# Designing a minibinder for a DUF1330 protein

The target was a DUF1330 domain-containing protein from the Burkholderia cepacia complex.

Target sequence: MSFYFVATYNISDRTAYEPYPALVGPLLARHGGEVLVADYGAKTLEGTSREVCVVIRFASRETALSWYNDPDYAGPRGVRMQASSDGVALFAAAFARQA

Starting minibinder: MREEIDRALELLRRAIREHPDVAHLLEMAYKAVREMKDEGDYRKAKAVRIVLQDLAQRFGGSSELMRETFEAYNELFREIERQ

Co-folded model of the target and the binder:
């Protein structure tokens, strides 16, 4: 059952942020992450305004966790987090349609 | 500052060869330091420090080269911050 990484945030230091997509790409490939959304002009309808919306699909909870906990991700995660603000990042399970 | 840049490039090049599993992280750092040397562009200095500090924490106990690489880069970083 698919599992999703969902993150939304503002970029507070665009120069420091710039290398992050290239750093995370190979790690997503390693763990089978599929980027469904990477929107840098997202429109917030309610709550705190956040310009970035990322949705990444994984085949399972296990593969999603294997990516997020990959020791190689710690540095790139730090780059993203230090260059961003107002962030929320979470995992969510796929909606299961009743058979 | 030229000597600090050249030392960091030398160590990064060696680290890329000796640590292929994290080469993509080290290659980003190498490219960013080349931009400092060739273009005077220091804008990625913080991102490089974050990545190299994490690698030194992971590998510093088992790799003198990784520890040396971060130490050399951190000297360069301190000089950049003084500018």
């Amino acid at each position: 059952m698919s599992f999703y990484f969902v993150a939304t945030y503002n970029i507070s230091d665009r120069t420091a942020y710039e290398p992050y997509p290239a750093l995370v790409g190979p790690l997503l490939a390693r763990h089978g992450g599929e980027v469904l959304v990477a929107d840098y002009g997202a429109k917030t309808l309610e709550g705190t305004s956040r310009e970035v919306c990322v949705v990444i699909r994984f085949a399972s909870r296990e593969t999603a966790l294997s990516w997020y906990n990959d020791p190689d991700y710690a540095g790139p995660r730090g780059v993203r987090m230090q260059a961003s603000s107002d962030g929320v990042a979470l995992f969510a399970a796929a909606f299961a349609r009743q058979a | 500052m030229r000597e600090e840049i050249d030392r960091a490039l030398e160590l990064l090049r060696r680290a890329i060869r000796e640590h292929p599993d994290v080469a993509h992280l080290l290659e980003m750092a190498y490219k960013a330091v080349r931009e400092m040397k060739d273009e005077g562009d220091y804008r990625k200095a913080k991102a490089v420090r974050i990545v190299l500090q994490d690698l030194a924490q992971r590998f510093g106990g088992s790799s003198e080269l990784m520890r040396e690489t971060f130490e050399a880069y951190n000297e360069l970083f301190r000089e950049i911050e003084r500018q």

All structures and outcomes described here were computational predictions, and none came from an assay.

## Arginine 58 and the nonpolar contacts

The binder mutant H24M/R58N replaced H24, which grazed the target's L23, L27, R30 and D72, and R58, which lay against both P71 and D72, hydrogen-bonded to the P71 backbone and formed a salt bridge with D72. Its predicted interaction was greatly weakened. No reliable complex emerged, perhaps because short, neutral asparagine could not replace the salt bridge.

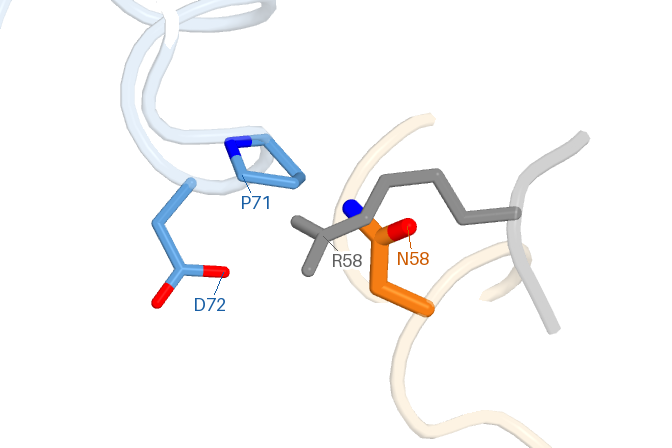
R58N beside target P71 and D72, with the old side chain gray, the new one orange and target residues blue. Dashes in these pictures mark polar contacts in a single prediction; the description keeps to bonds found in a majority of the models.

R43E/V51L changed a loop residue resting on target T15 and a helix 3 residue in slight contact with target L23, G75 and V79. It was predicted to be a much worse binder. Its placement was uncertain, and either the charge reversal or the added bulk could have been responsible.

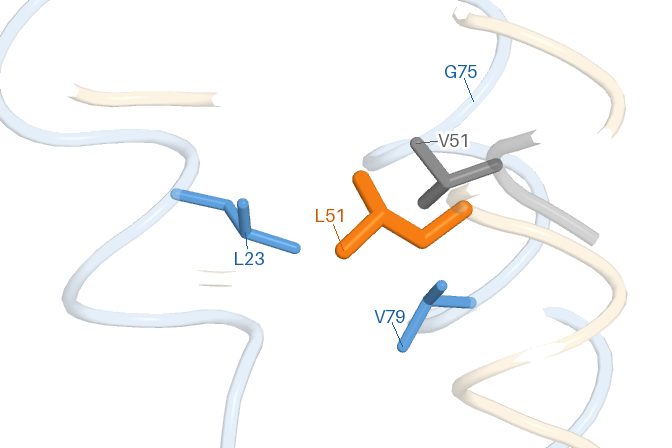
V51L with target L23, G75 and V79.

L25Y/M28A altered helix 2, where L25 touched target L23 and P76, and M28 touched target P19 and L23. The predicted effect was far weaker binding. The model found no convincing arrangement; tyrosine may have crowded one nonpolar contact while alanine stripped the other.

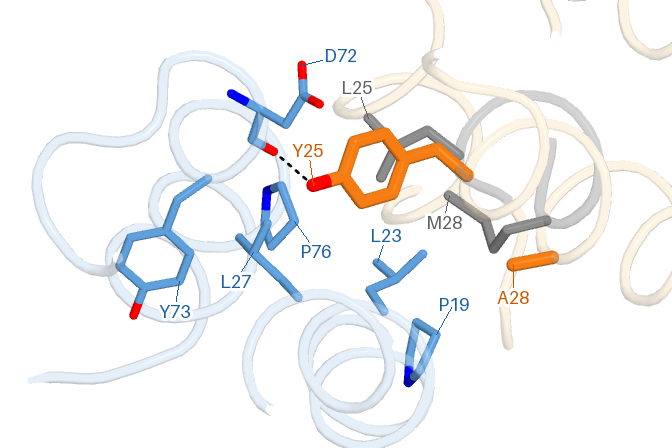
L25Y/M28A with target P19, L23, L27, D72, Y73 and P76.

I50F/R58Q replaced the isoleucine lying against target G78, V79 and Q82, along with the arginine paired with D72. The modelled interaction was sharply weakened. No dependable pose remained: glutamine lacked the charge, and the rigid ring may have fitted poorly. The starting sequence was still the best design so far.

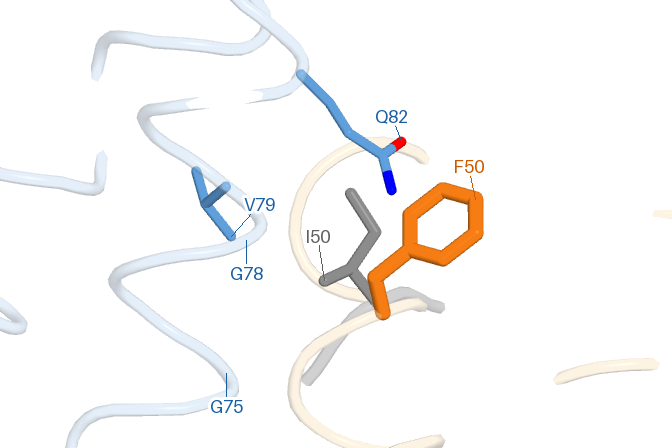
I50F, laid onto the earlier design's pose, with target G75, G78, V79 and Q82.

## Along the binder's third helix

Q53K/D54N changed Q53, which had no lasting target contact, and D54, which sat against target A74 and G75. This was a better binder by prediction, and it became the best design so far. N54 kept the same neighbors, and K53 made no steady contact. Binder H24 gained packing on target D72, and binder K46 a salt bridge with target D13, while R58 lost its backbone hydrogen bond and its packing on D72. Both substitutions made the binder more positive, which may have suited the acidic target residues.

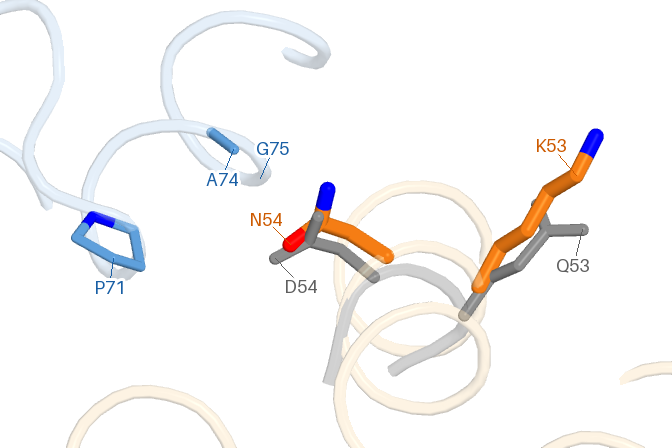
Q53K/D54N with target P71, A74 and G75.

V22I/R58H altered a loop valine that brushed target D72 and the arginine still bridging to it. The expected effect was much weaker binding. The complex could not be modelled with confidence, plausibly because histidine is shorter than arginine and mostly uncharged.

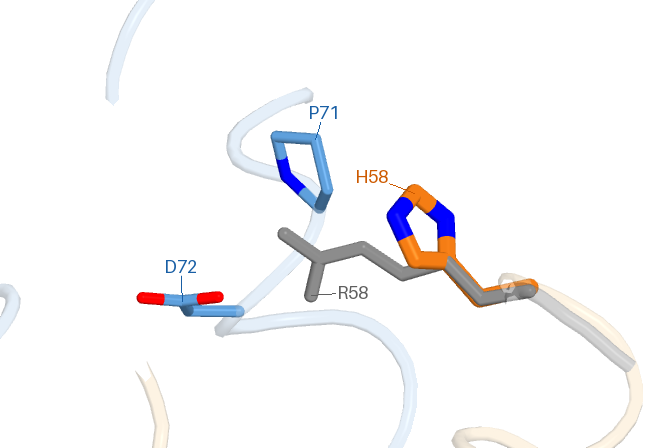
R58H, laid onto the earlier design's pose, with target P71 and D72.

K46P/A47R replaced the lysine paired with target D13 and the alanine tucked against target P19 and V79. The predicted interaction was severely weakened. No trustworthy pose was found. Proline removed a charge and probably strained the helix, while arginine may have been too large for alanine's niche.

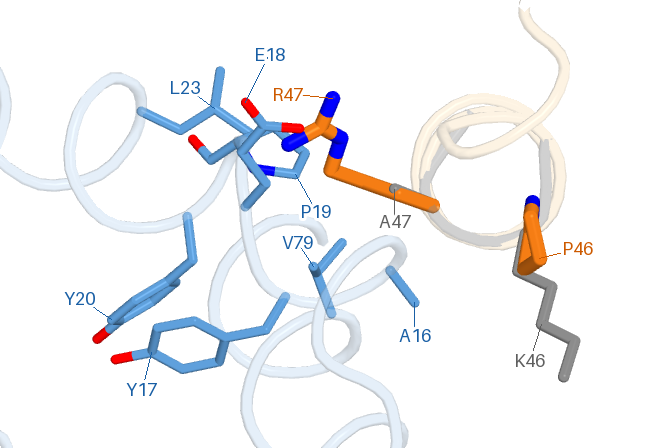
K46P/A47R, laid onto the earlier design's pose, with target A16, Y17, E18, P19, Y20, L23 and V79.

N54D/E64P changed the asparagine against target A74 and G75 and a helix 4 glutamate without steady target contact. It was computed to be a worse binder. D54 kept those neighbors, P64 made no lasting contact, and binder R58 regained its hydrogen bond to the target P71 backbone. The contacts did not explain the decline, though proline may have disturbed helix 4.

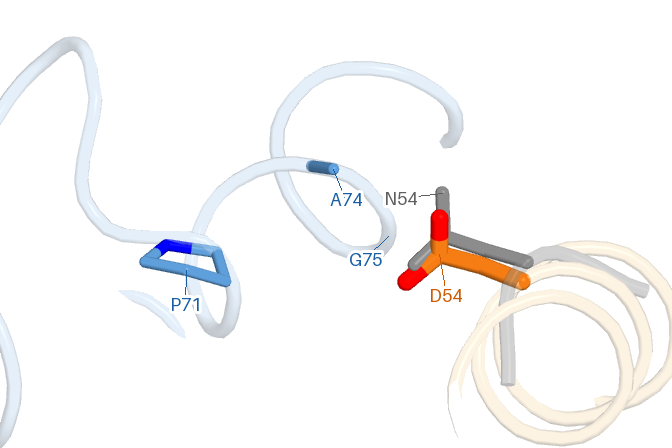
N54D with target P71, A74 and G75.

## The second helix and position 54

M28F/N54D replaced M28, which by then packed only on target L23, and N54, still against target A74 and G75. The predicted effect was far stronger binding, and this mutant became the best design so far. F28 covered both P19 and L23 of the target, while D54 kept the asparagine's contacts. A broad ring plausibly suited that nonpolar surface, although M28F was never tested alone.

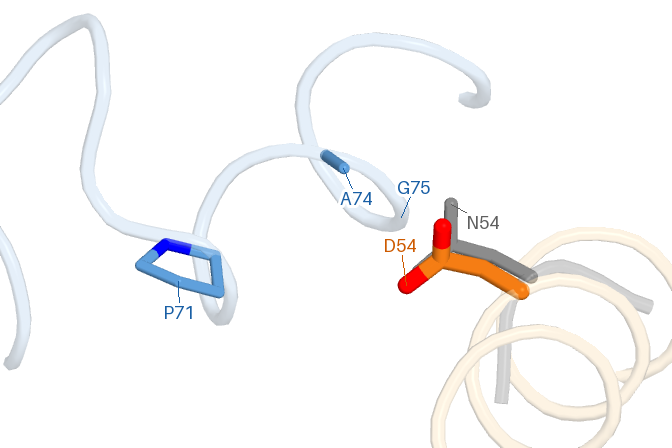
N54D with target P71, A74 and G75.

H24S/L25H altered H24, which rested on target D72, and L25, which now touched target D72 and P76. The modelled interaction was greatly weakened. S24 lost steady contact, and binder K44 left target P19. H25 kept leucine's neighbors and added a hydrogen bond to the D72 backbone, but this apparently could not offset lost packing or a polar ring against P76.

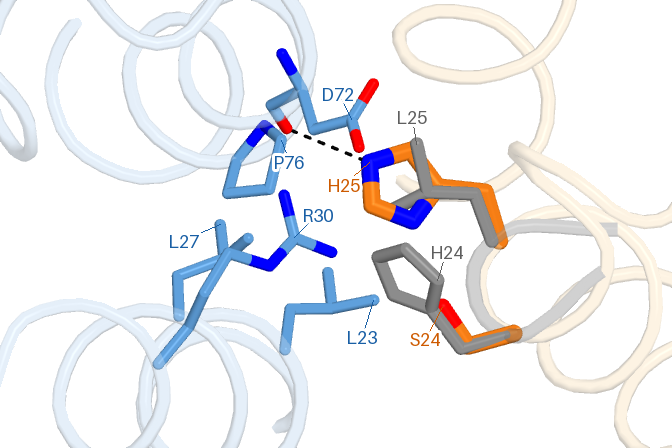
H24S/L25H with target L23, L27, R30, D72 and P76.

L25A/F28Y changed that same leucine and the phenylalanine covering target P19 and L23. The prediction was a far worse binder. Its position on the target was unresolved. Alanine probably left a gap at P76, and tyrosine's hydroxyl may have been unwelcome on a nonpolar patch.

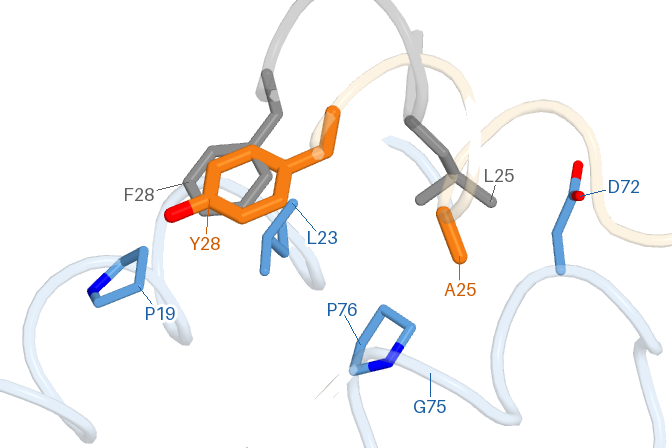
L25A/F28Y with target P19, L23, D72, G75 and P76.

D54S/R58V replaced D54, against target A74 and G75, and R58, which packed and hydrogen-bonded at target P71 and bridged to D72. Binding was expected to become much weaker. S54 touched A74 and hydrogen-bonded to the G75 backbone, but V58 retained only the P71 packing. Binder H24 and L25 left target D72, and K44 left P19, while binder D21, V22 and H24 found new contacts with target R30, D72 and L23, respectively. Losing the salt bridge may have let the binder shift.

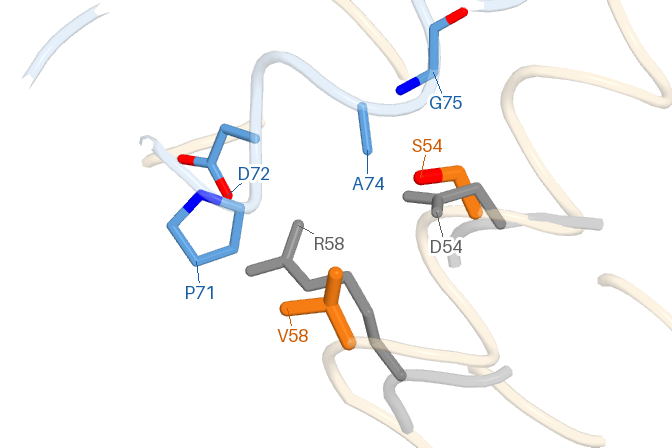
D54S/R58V with target P71, D72, A74 and G75.

F28H/D54E altered the ring over target P19 and L23 and the aspartate beside target A74 and G75. The computed interaction was substantially weakened. H28 reached only L23, whereas E54 kept its neighbors. Binder R43 gained a salt bridge with target E18 and binder V51 met target G75, but these gains may not have repaid the smaller, more polar ring at 28.

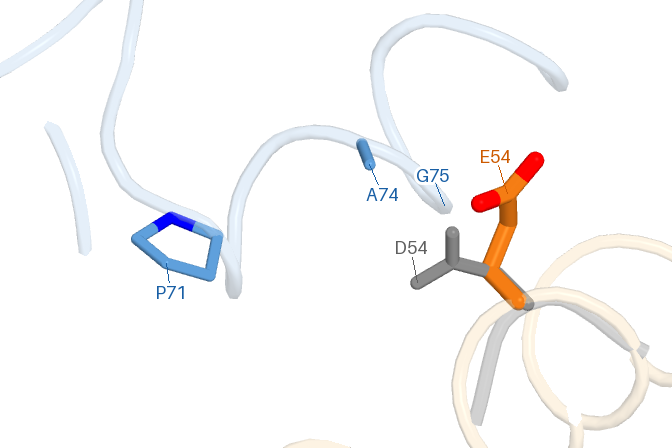
D54E with target P71, A74 and G75.

## Facing the target's G75 to Q82 stretch

A23R/D54S changed binder A23, which had no steady target contact, and D54, against target A74 and G75. It was predicted to be a better binder and became the best design so far. R23 also made no lasting contact, while S54 traded the packing for a hydrogen bond to the G75 backbone. That bond or the more positive charge may have helped. D54S had also appeared in a losing mutant, but there R58 had been removed.

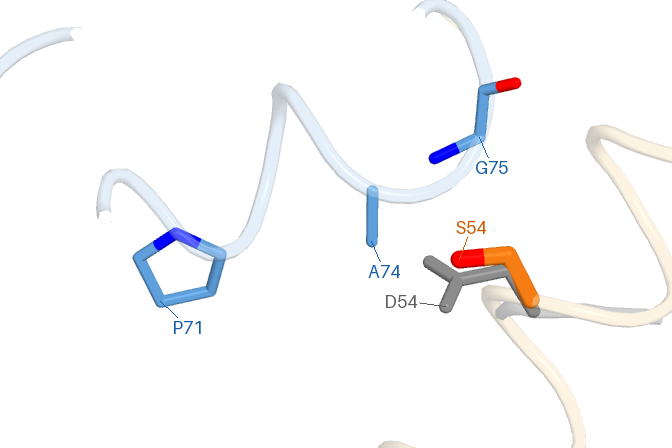
D54S with target P71, A74 and G75.

I50N/R58Y replaced the isoleucine on target G78, V79 and Q82 and the arginine at target P71 and D72. The computed result was far weaker binding. No credible complex was obtained, consistent with losing a hydrophobic contact and a salt bridge together.

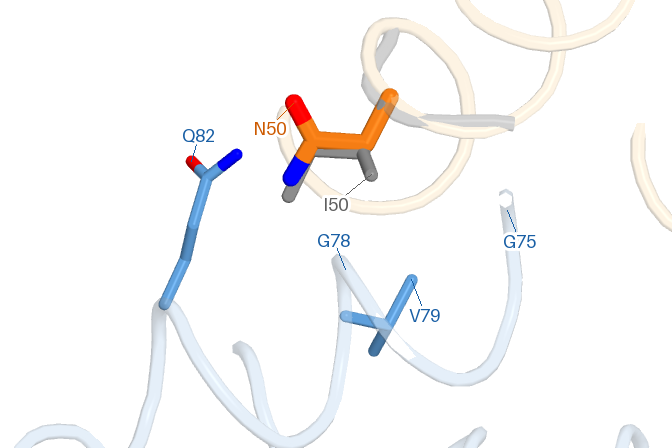
I50N, laid onto the earlier design's pose, with target G75, G78, V79 and Q82.

A47S/S54D altered the alanine against target P19 and V79 and the serine bonded to target G75. The predicted interaction was greatly weakened. S47 kept V79 and hydrogen-bonded to the target A16 backbone but lost P19. D54 returned to packing on A74 and G75, and binder R58 regained its bond to the P71 backbone. A hydroxyl in a nonpolar niche may have added to the cost of losing S54.

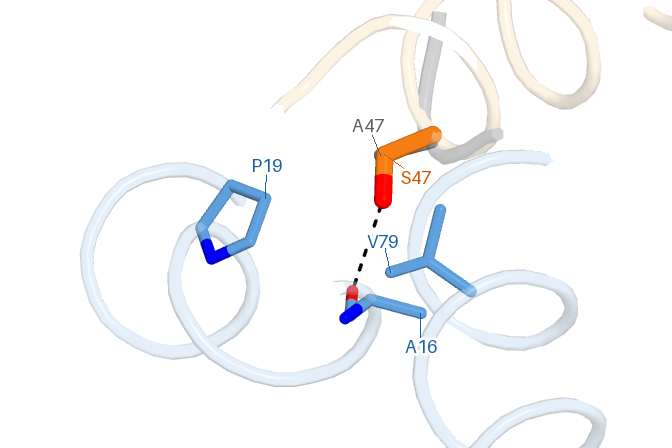
A47S with target A16, P19 and V79.

F28I/I50F exchanged the side chains covering target P19 and L23 and target G78, V79 and Q82. It was modelled as a much worse binder. I28 touched target A22 and L23 but not P19, and F50 lost V79. Binder D21 and H24 gained contacts with target R30 and L23, while binder L25, K44 and K46 lost theirs with P76, P19 and D13. Shape evidently mattered as well as hydrophobicity.

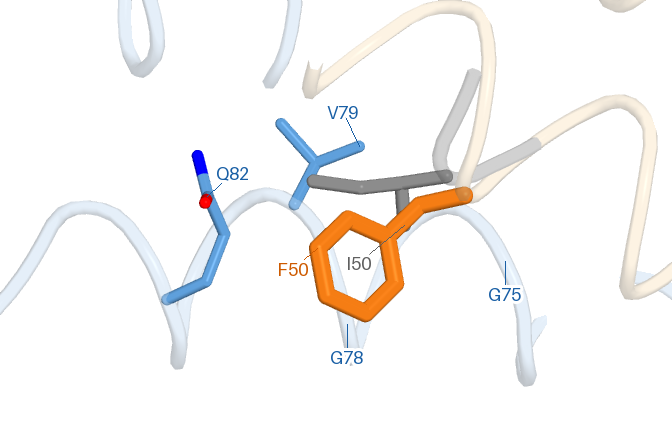
I50F with target G75, G78, V79 and Q82.

## What the target wants from a binder

The best design overall carried A23R/M28F/Q53K/D54S. It was predicted to bind far better than the start, with a confidently modelled interface.

Final sequence: MREEIDRALELLRRAIREHPDVRHLLEFAYKAVREMKDEGDYRKAKAVRIVLKSLAQRFGGSSELMRETFEAYNELFREIERQ

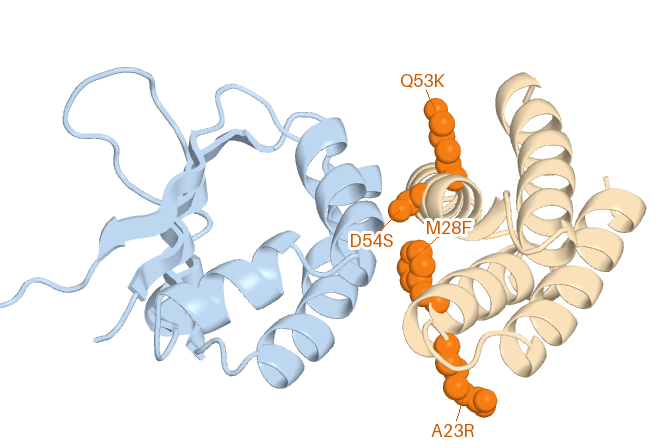
The final complex, with the target pale blue, the binder pale orange and side chains that differ from the start as orange spheres.

The predictions favored a closely fitted nonpolar center: binder F28 over target P19 and L23, L25 against P76, a small A47 between P19 and V79, and branched I50 along G78, V79 and Q82. Around it, they favored binder R58 paired with target D72, K46 paired with D13, and H24 resting on D72, with R43 and K44 touching T15 and P19. Position 54 accommodated several small polar residues, and the best design used serine to bond to the target G75 backbone.

The predictions disfavored replacing R58, putting proline in helices, and making the central side chains polar or differently shaped. New hydrogen bonds did not rescue mutants that lost packing. Because substitutions always came in pairs, each single-position preference remained an inference.